Reading a nanobody interface one side chain at a time

A helix-borne tryptophan, flanked by tyrosines, is the most distinctive residue of this site on a bacterial polymerase nucleotidyl transferase domain-containing protein. Our binder is a nanobody. Every structure and every change in binding discussed here comes from computation, and none from measurement.

The target: MIPELNQSGVLPPFIPEQGPTDPAGMAPYKTTITEFIHRYAHTFERRAILRGLLDYRRKLKSIGVRNGFQWLDGSFVEDVELNRGRPPSDVDIVTFALRPTNDLELWKKLVYENTDLFLPNEAKQKYCCDAYFVDLNTHPIHVVSNTRYWFGLFSHQRESYLWKGMVEIPIDCSDDEALEILDREAGNA

The starting nanobody: QVQLQESGGGLVQAGGSLRLSCKASGIILSLSDVTWYRQAPGKERELVALILFLGVETTVDSVKGRFTISRDNVQNTVYLEMNNLKPEDTAVYYCNAYSGARGRFYWGQGTQVTVSS

Numbering runs sequentially along each chain, not by an antibody scheme. At the outset, the binder's CDR2 loop stretches from the target's Trp150 to its Val111 and Tyr112, while CDR3 lies near target Asn121, Asp130 and Tyr132. Each candidate mutates the running best, initially this starting design.

Would p.Phe105Glu hurt the binder's grip on the target? No, it is predicted to improve it. In CDR3, phenylalanine merely rests against target Asn121, whereas glutamate hydrogen-bonds to it. A polar side chain probably suits this amide better than a greasy ring does. The candidate becomes the running best.

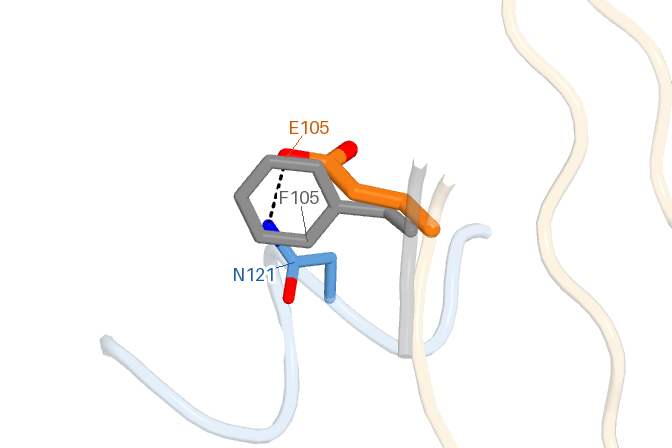
Binder p.Phe105Glu beside target Asn121, with the old side chain gray, the new one orange and the target blue. These views use one predicted model apiece and draw its polar contacts as dashes; the text counts only contacts that most of the models share.

Should we consider p.Glu57Val a downgrade from the running best? Yes, a large predicted downgrade. The CDR2 glutamate makes a backbone hydrogen bond to target Lys108; with valine, no reliable pose emerges. Losing an acid near that lysine may matter, or valine's branching may strain the loop.

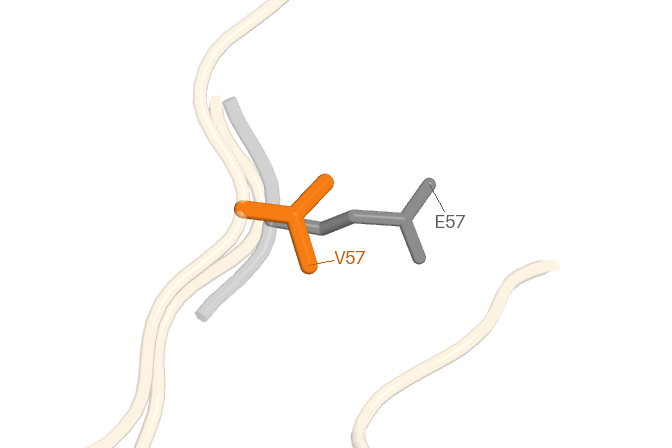
Binder p.Glu57Val, with no target residue near enough to draw.

Is binding impaired by p.Leu54Thr? Yes, the prediction is that it suffers. The CDR2 leucine leans on target Asn146, but threonine only grazes it and the stretch around Phe133. Binder Glu57 trades its backbone bond for a salt bridge to target Lys108, and contacts with target Tyr149 and Val111 disappear. Threonine may be too short to seat the loop.

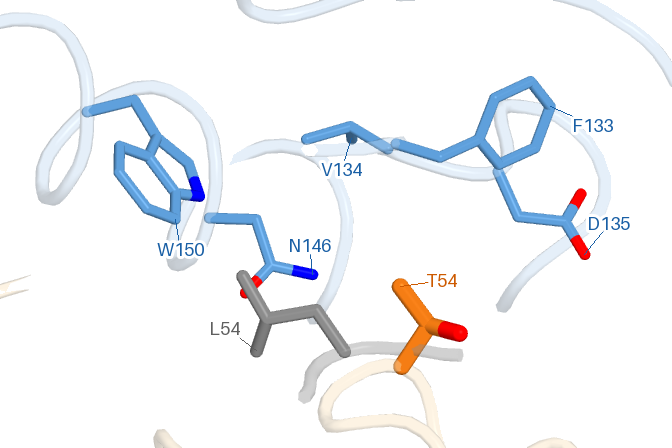
Binder p.Leu54Thr with target Phe133, Val134, Asp135, Asn146 and Trp150.

What should we expect from p.Phe53Tyr + p.Thr59Tyr? Binding is likely to be severely impaired. In CDR2, Phe53 lies against target Tyr149 and Trp150, and Thr59 just brushes target Tyr112. The double mutant has no convincing pose. Both mutations add bulk, but we cannot assign the blame to either.

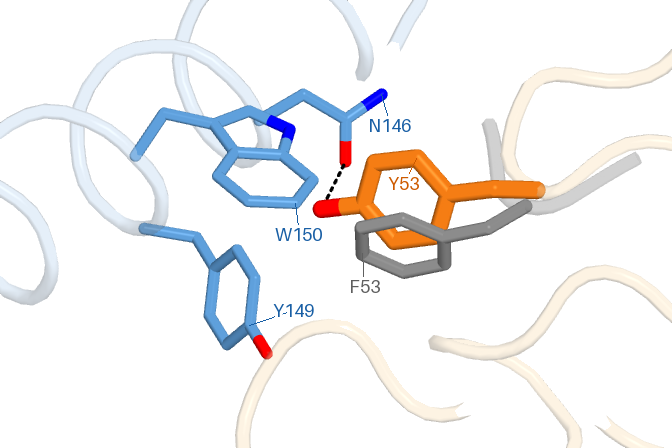
Binder p.Phe53Tyr with target Asn146, Tyr149 and Trp150.

Would p.Thr59Leu + p.Tyr98Thr loosen the binder's hold? No, predicted binding holds about steady. Leucine at 59 stays as marginal as threonine. In CDR3, Tyr98 contacts target Pro120, Asn121 and Tyr132 and hydrogen-bonds to Asp130 and Tyr132, while its replacement scarcely reaches Asn121. Other contacts fade too, though new bonds from binder Glu57 and Thr58 to target Lys108 may compensate. We keep neither mutation.

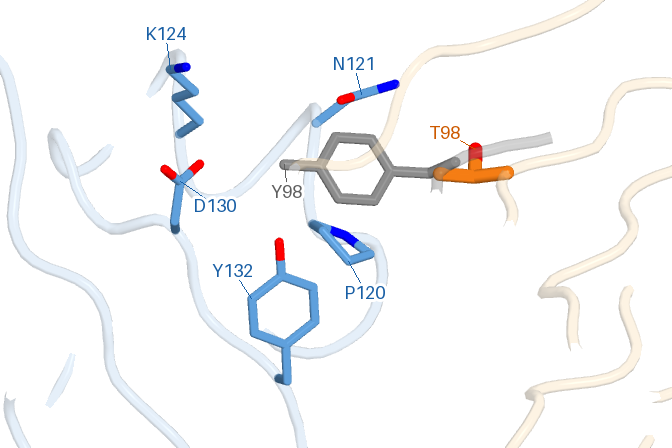
Binder p.Tyr98Thr with target Pro120, Asn121, Lys124, Asp130 and Tyr132.

Does p.Leu50Arg count as a step down? Yes, a steep one in the prediction. This CDR2 leucine nestles against target Val111 and Tyr112, and the arginine version cannot be placed with confidence. A long, charged side chain is presumably a poor fit for that hydrophobic patch.

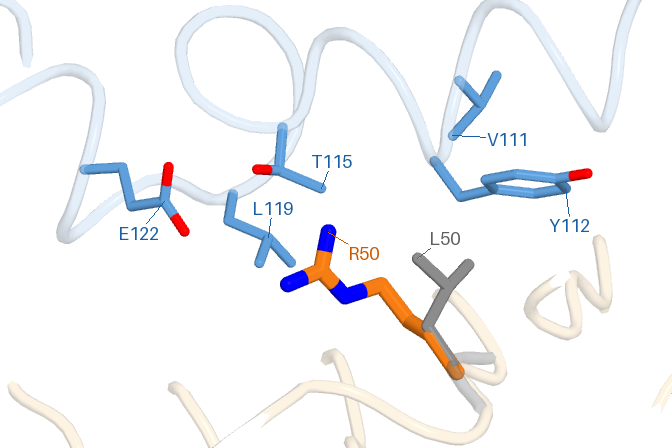
Binder p.Leu50Arg, laid onto the earlier design's pose, with target Val111, Tyr112, Thr115, Leu119 and Glu122.

Is binding impaired by p.Leu50Tyr? Yes, it is predicted to be badly impaired. Again leucine's contacts with target Val111 and Tyr112 give way to an uncertain pose. Tyrosine is uncharged, so the two results together suggest limited room for anything larger and more polar.

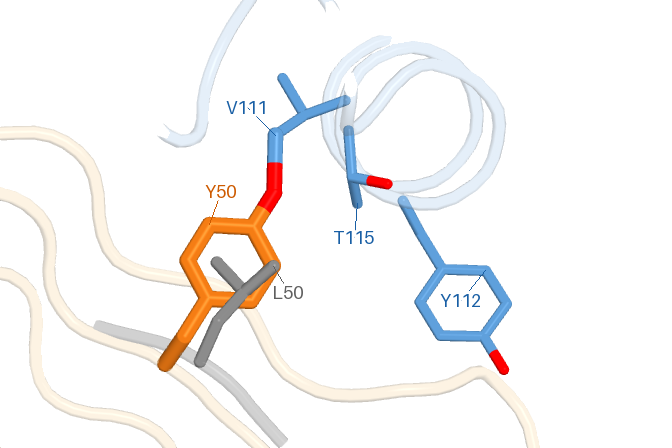
Binder p.Leu50Tyr with target Val111, Tyr112 and Thr115.

How is p.Leu54Ile expected to compare with the running best? It likely binds less well. Isoleucine settles against target Phe133 instead of Asn146. It is as large and as oily as leucine, but like threonine it branches next to the backbone, so shape seems to be the common problem.

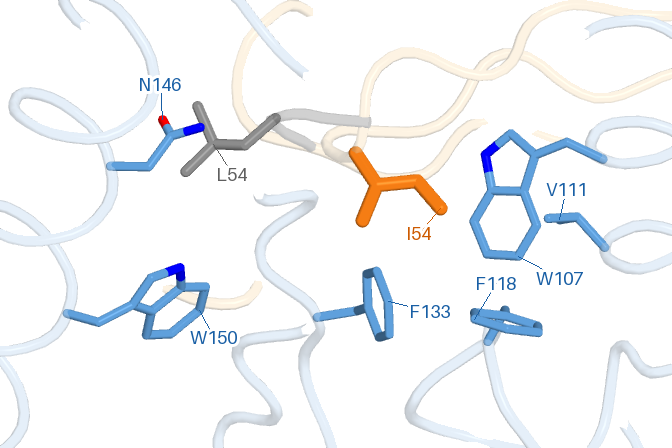
Binder p.Leu54Ile with target Trp107, Val111, Phe118, Phe133, Asn146 and Trp150.

Would p.Thr59Pro hurt the grip? Yes, predicted binding weakens sharply. Threonine hardly meets target Tyr112, yet proline leaves no trustworthy pose. So faint a contact cannot explain this; proline may distort the backbone that carries the neighboring contact residues.

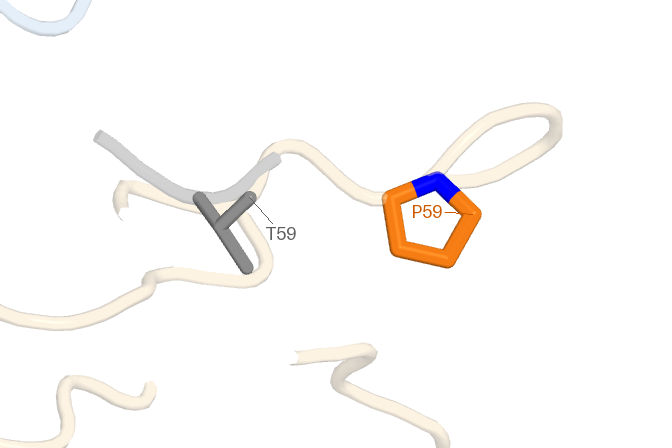
Binder p.Thr59Pro, laid onto the earlier design's pose, with no target residue near enough to draw.

Should p.Leu52Lys be called a downgrade? Yes, and a large one as modelled. The CDR2 leucine presses against target Phe118, whereas lysine hydrogen-bonds to that residue's backbone. The new bond probably cannot pay for placing a charge in nonpolar surroundings.

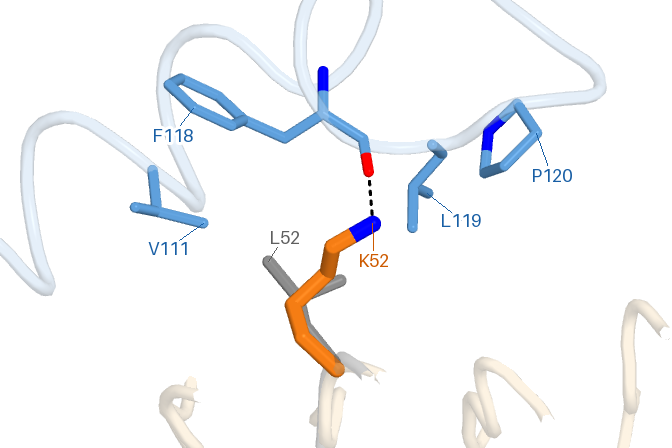
Binder p.Leu52Lys with target Val111, Phe118, Leu119 and Pro120.

Does binding suffer with p.Phe53Tyr + p.Val56Leu? Yes, it is predicted to weaken. Tyrosine keeps contact with target Trp150 and adds a hydrogen bond to it, but loses Tyr149. Also in CDR2, leucine extends valine's contact with target Val111 to Trp107 and Lys108. The added contacts do not explain the decline, and this pair alone cannot tell us which mutation causes it.

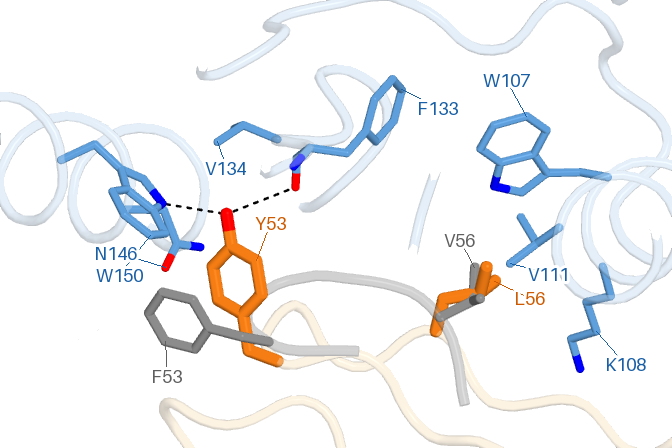
Binder p.Phe53Tyr + p.Val56Leu with target Trp107, Lys108, Val111, Phe133, Val134, Asn146 and Trp150.

What is the outlook for p.Gly100Ser + p.Gly103Lys? Binding is likely improved. In CDR3, Gly100 only skims the target, while serine fits against target Tyr132 and Trp150 and hydrogen-bonds to Tyr149. Gly103 offers a backbone bond to target Lys124; lysine forms salt bridges with Asp92 and Asp130, despite lying against the like-charged Arg158. Binder Tyr98 loses its bond to target Asp130. Filling space and pairing charges could each help, and both mutations enter the running best.

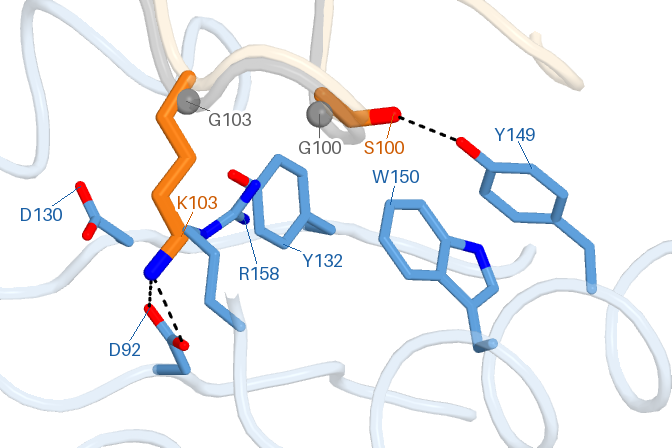
Binder p.Gly100Ser + p.Gly103Lys with target Asp92, Asp130, Tyr132, Tyr149, Trp150 and Arg158.

Would p.Asp33Ala + p.Val56Leu weaken the hold? No, it is predicted to strengthen it. In CDR1, alanine remains at the fringe of target Pro120 and now Leu119, removing a charge from beside nonpolar residues. Leu56 adds target Trp107 to valine's contacts with Lys108 and Val111, and binder Leu31 and Leu52 gain contacts with target Tyr149 and Phe118. Both mutations are kept, though we cannot divide the credit. Leu56's presence here casts suspicion on Tyr53 in the earlier pairing.

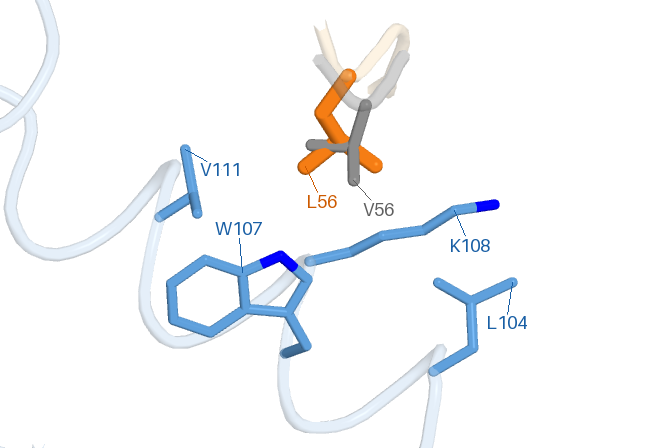
Binder p.Val56Leu with target Leu104, Trp107, Lys108 and Val111.

Is p.Glu105Asn a step down from the running best? No, it is predicted to be essentially a lateral move. Asparagine touches target Asn121 without glutamate's hydrogen bond, and binder Tyr98 loses a bond to target Lys124. Polarity may therefore matter more here than charge or any one bond. Glutamate stays.

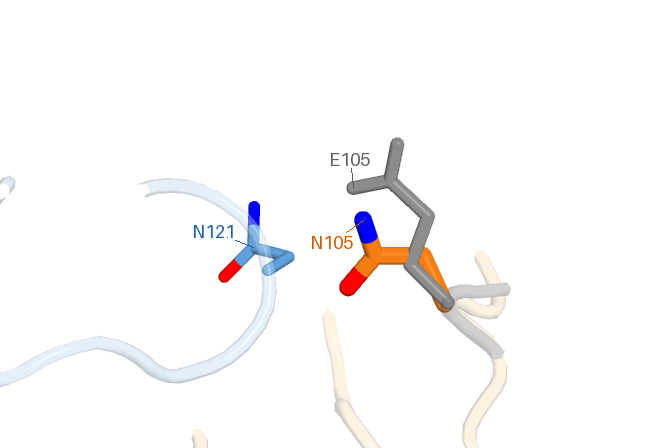
Binder p.Glu105Asn with target Asn121.

Is binding impaired by p.Arg102Asn? No, in the model it is preserved. Both side chains at this CDR3 position make only glancing contact with target Arg158, so removing the positive charge apparently matters little. Arginine stays.

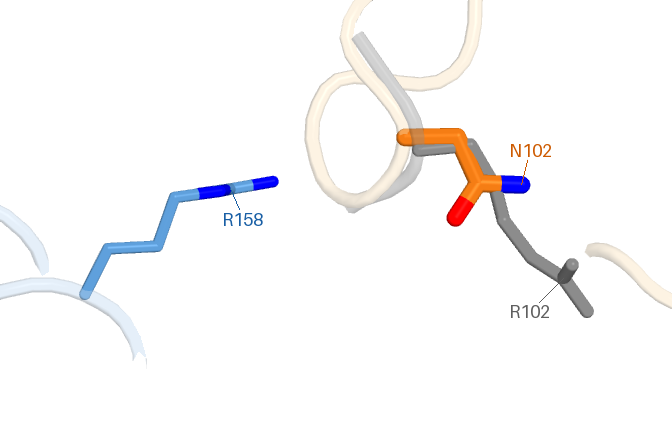
Binder p.Arg102Asn with target Arg158.

What do we expect of p.Phe53Val? Binding is likely improved. Phenylalanine now contacts target Tyr132, Tyr149 and Trp150; valine keeps Tyr132 and Trp150. Meanwhile binder Ala33, Tyr98 and Glu105 gain contacts with target Pro120, Asp130 and Asn121, respectively, although binder Lys103 loses a backbone bond to target Lys124. A smaller side chain may let the loops settle, which fits the poor showing of both Tyr53 candidates. Valine joins the running best.

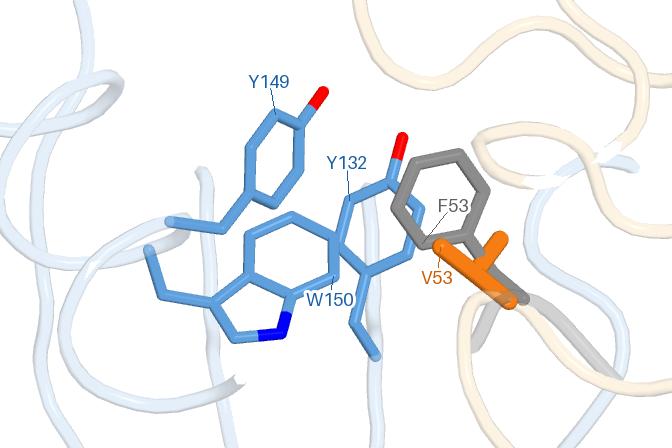
Binder p.Phe53Val with target Tyr132, Tyr149 and Trp150.

Would p.Glu57Asp + p.Ser100Ala hurt the grip? No, binding is expected to hold about steady. Aspartate keeps glutamate's charge and its now faint contact with target Lys108. Alanine still fits against target Tyr132 and Trp150 but lacks serine's bond to Tyr149, suggesting that the bond is dispensable. Neither mutation is kept.

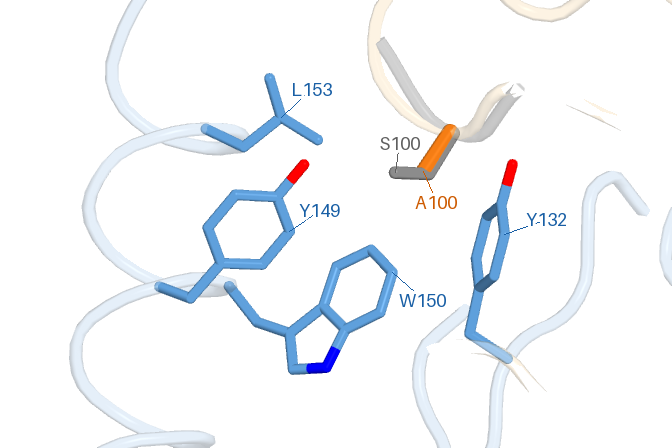
Binder p.Ser100Ala with target Tyr132, Tyr149, Trp150 and Leu153.

The best design overall carries p.Asp33Ala + p.Phe53Val + p.Val56Leu + p.Gly100Ser + p.Gly103Lys + p.Phe105Glu. It is predicted to bind far better than the start, with a confidently modelled interface.

Its sequence: QVQLQESGGGLVQAGGSLRLSCKASGIILSLSAVTWYRQAPGKERELVALILVLGLETTVDSVKGRFTISRDNVQNTVYLEMNNLKPEDTAVYYCNAYSSARKREYWGQGTQVTVSS

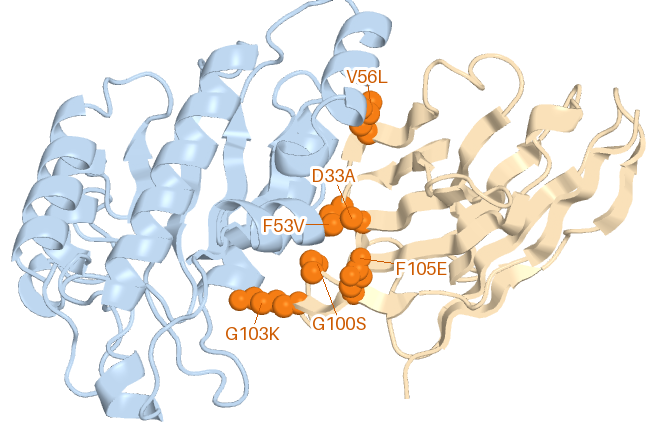
The final complex, target pale blue and binder pale orange, with side chains that differ from the start as orange spheres.

So what does this target want? The predictions favor a hydrophobic CDR2: Leu50 and Leu52 against target Val111, Tyr112 and Phe118, Leu54 at target Asn146, and Leu56 reaching target Trp107. Beside target Tyr132 and Trp150, they favor small side chains, valine at binder position 53 and serine or alanine at 100. In CDR3, they favor a polar residue at 105 facing target Asn121 and lysine at 103 near target Asp92 and Asp130. That lysine, like Ala33, Leu56 and Ser100, is tested only alongside another mutation.

The predictions also favor keeping an acid at binder position 57, and show some latitude at 102. They argue against bulky polar residues at 50, a positive charge at 52, branching next to the backbone at 54 or 57, proline at 59, and probably tyrosine at 53. On this surface, a good fit appears to count for more than an extra hydrogen bond.